The starting design was a helical minibinder of 85 residues that could not be placed reliably on its target, the transcription termination/antitermination protein NusG from the Rhizobium/Agrobacterium group.

Starting design: MTEFERVLEAILQSPDPLAAYKAKAPEMLRLIEEADPEEAERRYKGIANIYYYLVGGAPDDPAEIEREHAAVMEALREAARRKRQ

Target: MTMQHRRNGISGEPIVIRPFAEFKQDKAINDKRIKIAHIGMAAKRIADDYPSLARWFCLRIVSGREFLVEEALKIAGVDALVPTRKGDKIMKRHRIIPAPTLPVLPGYVLVRCVPSPGAMVGLRRFERVIDVVGGAETPYRIPLKFVNKFIEKAEAGHYDHRTPDPADYHEGETVRVIDGPFASFPAKVVEVDAQRNRIKVDVNIFGRDTPVELDIAQIEKV

Every structure and every effect on binding described here came from computation, not experiment. Each round made one substitution in the parent sequence, meaning the best binder up to that point.

## Round 1: Ala58 to Ser

Ala58 to Ser was predicted to strengthen binding to the target. The binder now took up a defined pose, although the serine, which sat in a loop, made no consistent contact with NusG. Direct contacts therefore did not explain the gain. The variant became the parent sequence.

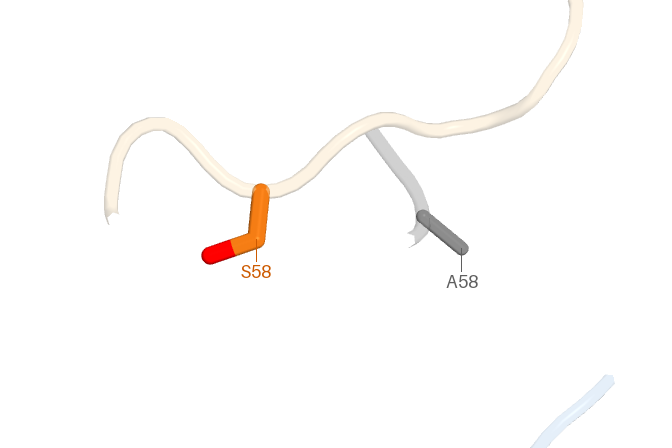
Ala58 to Ser, with the old binder laid onto the new pose: the old side chain is gray, the new one orange, and target residues, none close enough to draw here, are blue. Only one of the repeated predictions is pictured each time, with dashes for its possible hydrogen bonds; the text follows the consensus of the predictions, so the two can differ.

## Round 2: Arg43 to Phe

With Arg43 to Phe, predicted binding deteriorated sharply relative to the parent sequence. The arginine, in helix 3, had only grazed the target's Tyr50, and the variant had no reliable pose. A rigid, nonpolar ring may have been a poor replacement for a flexible, charged side chain at the interface's edge. Arg43 was kept.

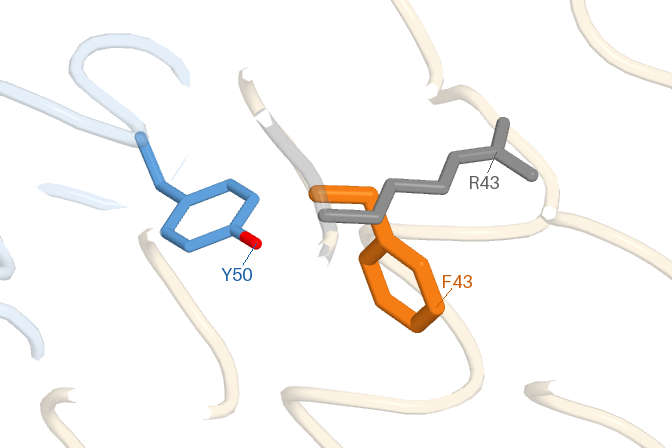
Arg43 to Phe, shown with the target's Tyr50.

## Round 3: Gln13 to His

When Gln13 to His was introduced, we saw roughly steady predicted binding. The glutamine, in helix 1, had hydrogen-bonded to the backbone of the target's Pro115, whereas histidine rested against Ser116 and Pro117 in the same target loop. The new packing apparently offset the lost bond, and the parent sequence kept glutamine.

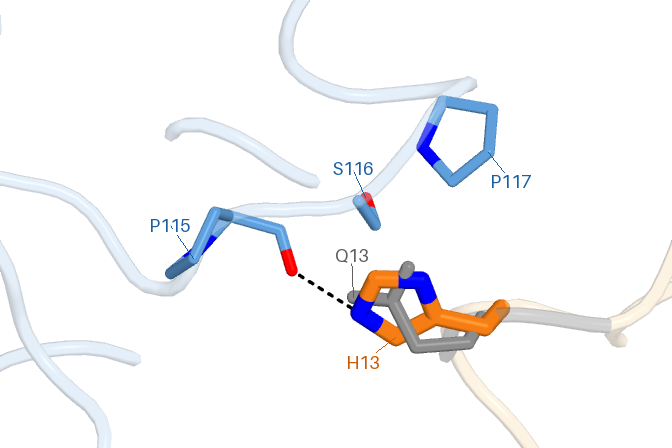
Gln13 to His, with the target's Pro115, Ser116 and Pro117.

## Round 4: Glu5 to Pro

Glu5 to Pro was predicted to weaken binding greatly. The glutamate had hydrogen-bonded to the target's Ser52 and lain against its Leu53; with proline, the binder could not be placed with confidence. Proline cannot make that side-chain bond and, lacking a backbone amide hydrogen, probably disturbed helix 1 as well. Glu5 stayed.

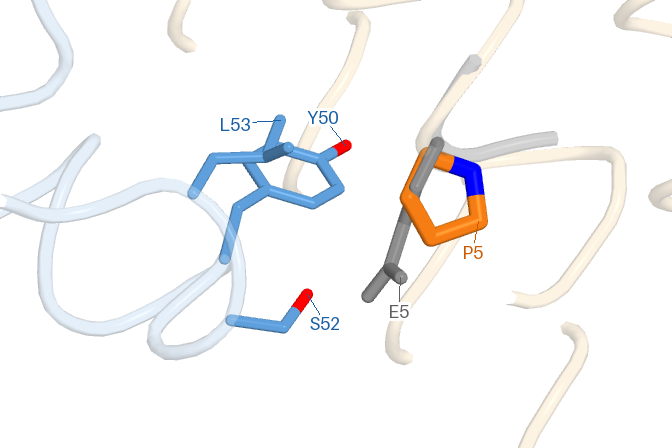
Glu5 to Pro, with the target's Tyr50, Ser52 and Leu53.

## Round 5: Tyr53 to Met

For Tyr53 to Met, computed binding fell below that of the parent sequence. From helix 3, the tyrosine had covered the target's Gly40, Ala43 and Ile46. Methionine met Gly40 and Arg45 of the target in a shifted pose. Glycine and alanine leave a shallow surface, which a broad ring probably filled better than a slender chain. Tyrosine was retained.

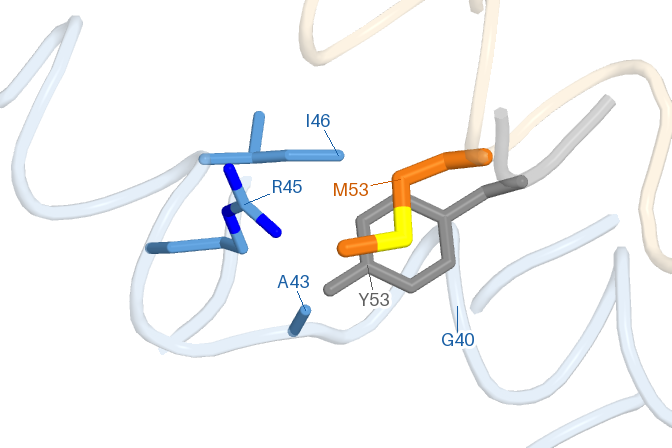
Tyr53 to Met, with the target's Gly40, Ala43, Arg45 and Ile46.

## Round 6: Glu9 to Arg

Introducing Glu9 to Arg gave looser predicted binding. The helix 1 glutamate had lightly brushed the target's Leu53, and the variant had no dependable pose. Reversing the charge may have caused repulsion from the target's nearby Arg55. The substitution was dropped.

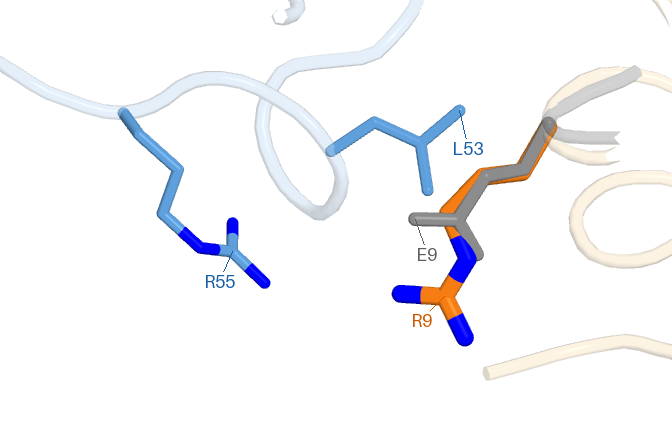
Glu9 to Arg, laid onto the earlier pose, with the target's Leu53 and Arg55.

## Round 7: Tyr21 to Leu

Tyr21 to Leu strengthened modelled binding to the target. Neither side chain at this helix 2 position made a lasting contact with NusG, but the binder's Pro59 now settled against the target's Gly40. The benefit was presumably indirect, perhaps through altered packing among the binder's helices. Leu21 joined Ser58 in the parent sequence.

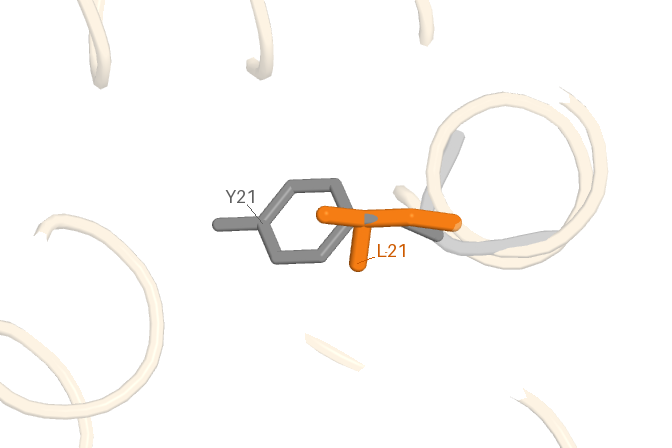
Tyr21 to Leu, with no target residue close enough to draw.

## Round 8: Tyr53 to Met

With Tyr53 to Met, now made in the new parent sequence, predicted binding again deteriorated. Tyrosine had touched the target's Gly40, Met41, Ala43 and Ile46, while methionine reached its Gly40, Arg45 and Ile46. The pose moved, separating binder Pro59 from target Gly40 and breaking the hydrogen bond from binder Asn49 to target Asp49. This suggested that tyrosine helped position the whole binder, and it was kept.

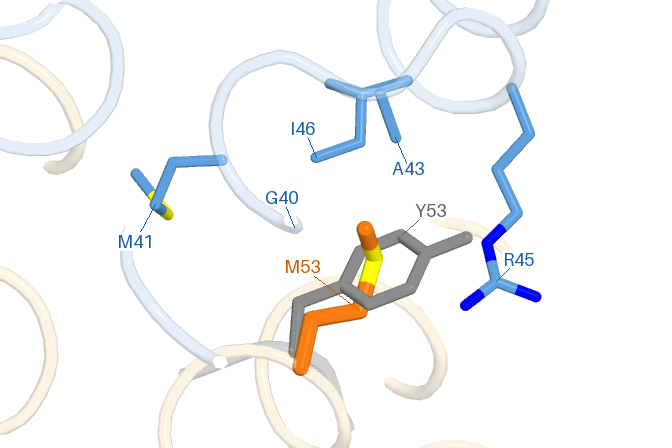
Tyr53 to Met, with the target's Gly40, Met41, Ala43, Arg45 and Ile46.

## Round 9: Leu12 to Asn

When Leu12 to Asn was introduced, we saw far looser predicted binding. The leucine, in helix 1, had made glancing contact with the target's Met41, Val114, Ser116 and Pro117, and asparagine left the pose uncertain. A polar amide probably suited this largely nonpolar patch poorly. Leu12 remained.

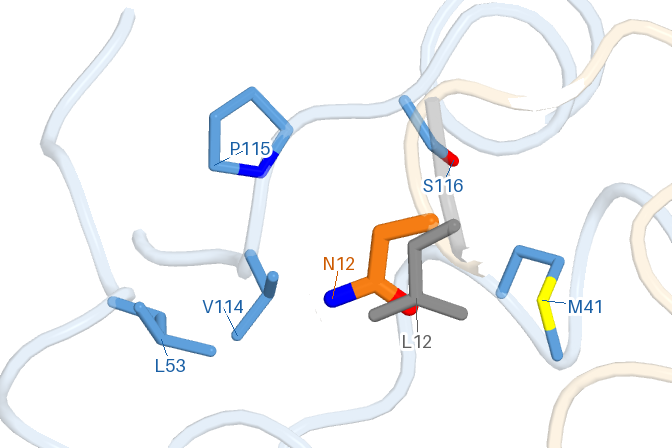
Leu12 to Asn, laid onto the earlier pose, with the target's Met41, Leu53, Val114, Pro115 and Ser116.

## Round 10: Leu54 to Phe

Leu54 to Phe was predicted to strengthen binding greatly. Both side chains leaned from helix 3 onto the target's Met41, but the surrounding contacts changed. Binder Leu12 gained packing against target Ser116, binder Tyr53 reached target Ala37, and the backbone of binder Gly56 hydrogen-bonded to target Arg33.

In exchange, binder Asn49 lost its packing against target Arg45 and its bond to target Asp49, and binder Ile50 left target Ile46. Aromatic rings pair well with methionine, and the larger side chain may have seated the binder more favorably. Phe54 was carried forward.

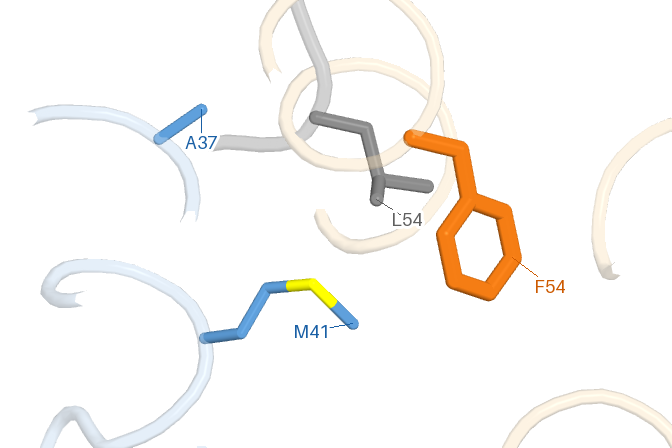
Leu54 to Phe, with the target's Ala37 and Met41.

## Round 11: Glu68 to Ala

For Glu68 to Ala, computed binding fell far below that of the parent sequence. The helix 4 glutamate had no persistent partner on NusG, yet the variant lacked a reliable pose. The contacts did not explain this loss. Glu68 was retained.

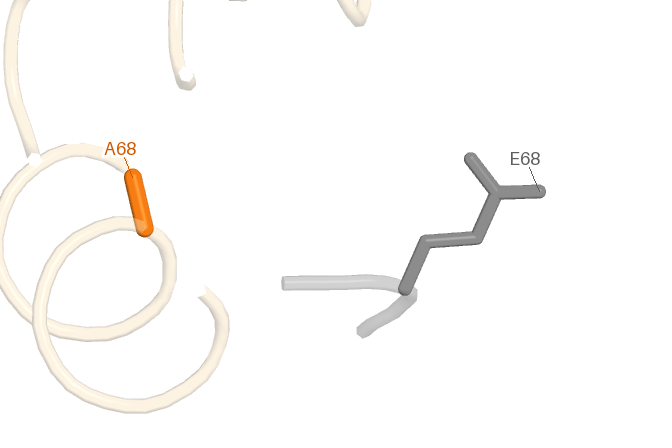
Glu68 to Ala, laid onto the earlier pose, with no target residue near enough to draw.

## Round 12: Pro62 to Trp

Introducing Pro62 to Trp gave much looser modelled binding. Both residues lay against the target's Arg33 from helix 4, but the pose shifted and the backbone of binder Gly57 lost its hydrogen bond to target His38. The bulky indole may have pushed the neighboring backbone out of position. Proline stayed.

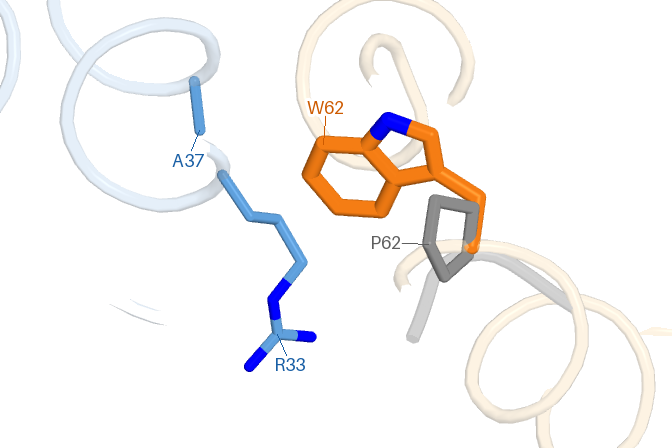
Pro62 to Trp, with the old binder laid onto the new pose beside the target's Arg33 and Ala37.

## Round 13: Asn49 to Asp

Asn49 to Asp was predicted to weaken binding severely. The helix 3 asparagine had hydrogen-bonded to the target's Arg45, and the variant could not be placed reliably. Although aspartate can pair with arginine, the target's own Asp49 lay nearby and may have repelled it. Asparagine was kept.

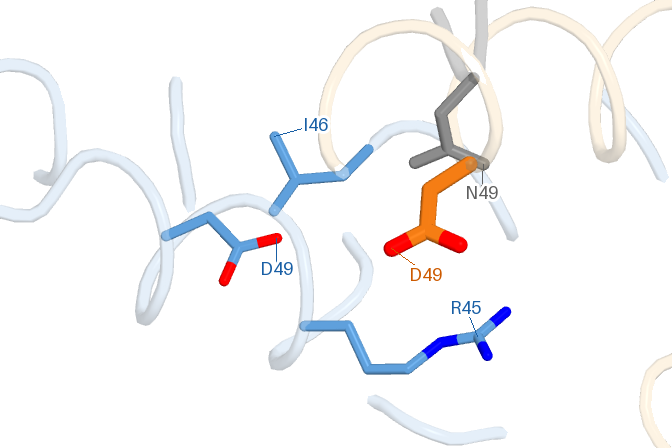
Asn49 to Asp, with the target's Arg45, Ile46 and Asp49.

## Round 14: Ser14 to Arg

With Ser14 to Arg, predicted binding deteriorated greatly relative to the parent sequence. The loop serine had just skimmed the target's Pro117, while arginine found no steady partner and the binder shifted. Hydrogen bonds formed from the backbone of binder Ile47 to target Tyr50 and from binder Asn49 to target Asp49, and binder Ile50 met target Ile46.

However, binder Leu12 left target Ser116, and binder Tyr53 left target Ala37 and Met41. The lost packing seemingly mattered more than the added contacts. Ser14 remained.

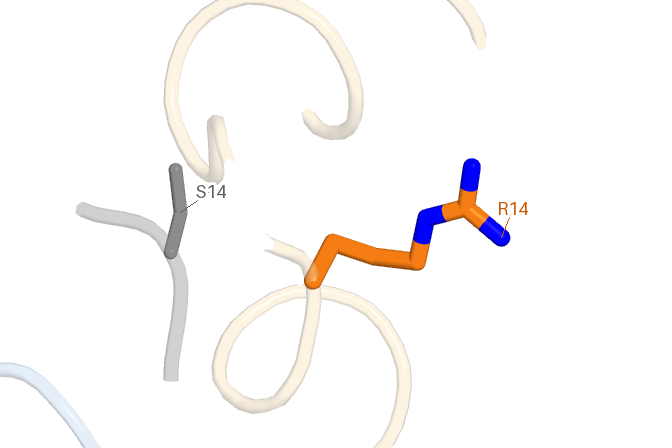
Ser14 to Arg, with the old binder laid onto the new pose and no target residue close enough to draw.

## Round 15: Met1 to Tyr

When Met1 to Tyr was introduced, we saw much looser predicted binding. The terminal methionine had rested against the target's Leu53, and tyrosine left no trustworthy pose. A flexible, nonpolar chain may have fitted there more easily than a rigid ring. The substitution was dropped.

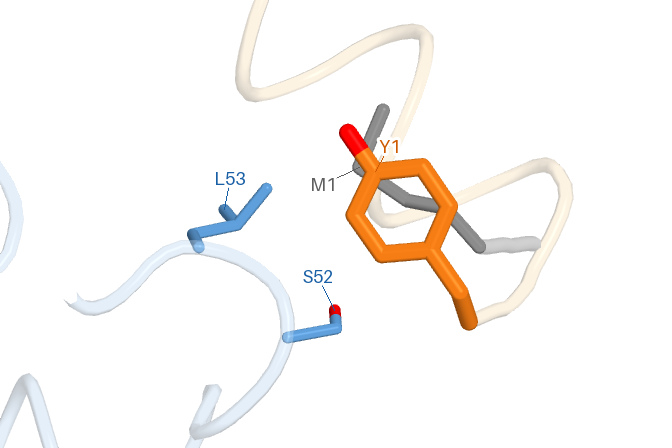
Met1 to Tyr, laid onto the earlier pose, with the target's Ser52 and Leu53.

## What the target wanted from a binder

The best design combined Ala58 to Ser, Tyr21 to Leu and Leu54 to Phe. It had a confidently modelled interface and was predicted to bind far better than the starting design.

Final design: MTEFERVLEAILQSPDPLAALKAKAPEMLRLIEEADPEEAERRYKGIANIYYYFVGGSPDDPAEIEREHAAVMEALREAARRKRQ

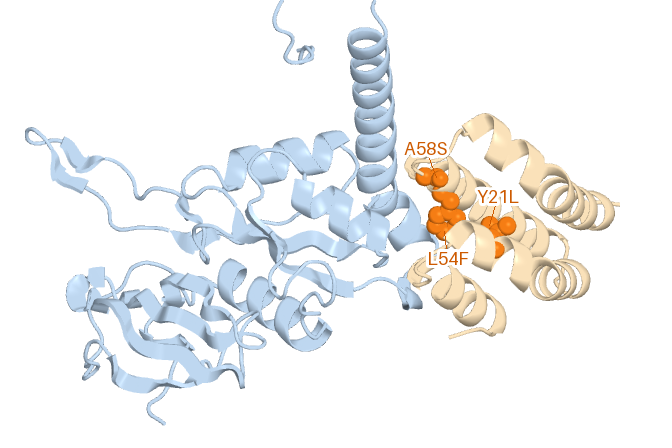
The final complex, with the target pale blue, the binder pale orange and side chains that differ from the start as orange spheres.

The predictions favored aromatic side chains at binder positions 53 and 54. Tyr53 covered the target's Ala37, Gly40, Met41 and Ile46 and hydrogen-bonded to its Arg45, while Phe54 lay against its Met41. A neutral amide at binder position 49 also engaged target Arg45. Nearby, the binder's backbone from Gly56 to Ser58 hydrogen-bonded to the target's Arg33 and His38, and the binder's compact Pro62 rested against that arginine.

Along and just before helix 1, the favored binder set nonpolar Met1 against target Leu53, Phe4 and Leu8 against target Tyr50, and Leu12 against target Ser116. Its Glu5 and Glu9 both touched target Leu53, with Glu5 also bonding to target Ser52. Position 13 accepted glutamine or histidine.

The predictions disfavored proline at binder position 5, positive charge at 9, a polar amide at 12, negative charge at 49, methionine at 53, and the bulky replacements tried at 1, 14, 43 and 62. Positions without steady target contacts mattered too, with leucine favored over tyrosine at 21 and glutamate over alanine at 68.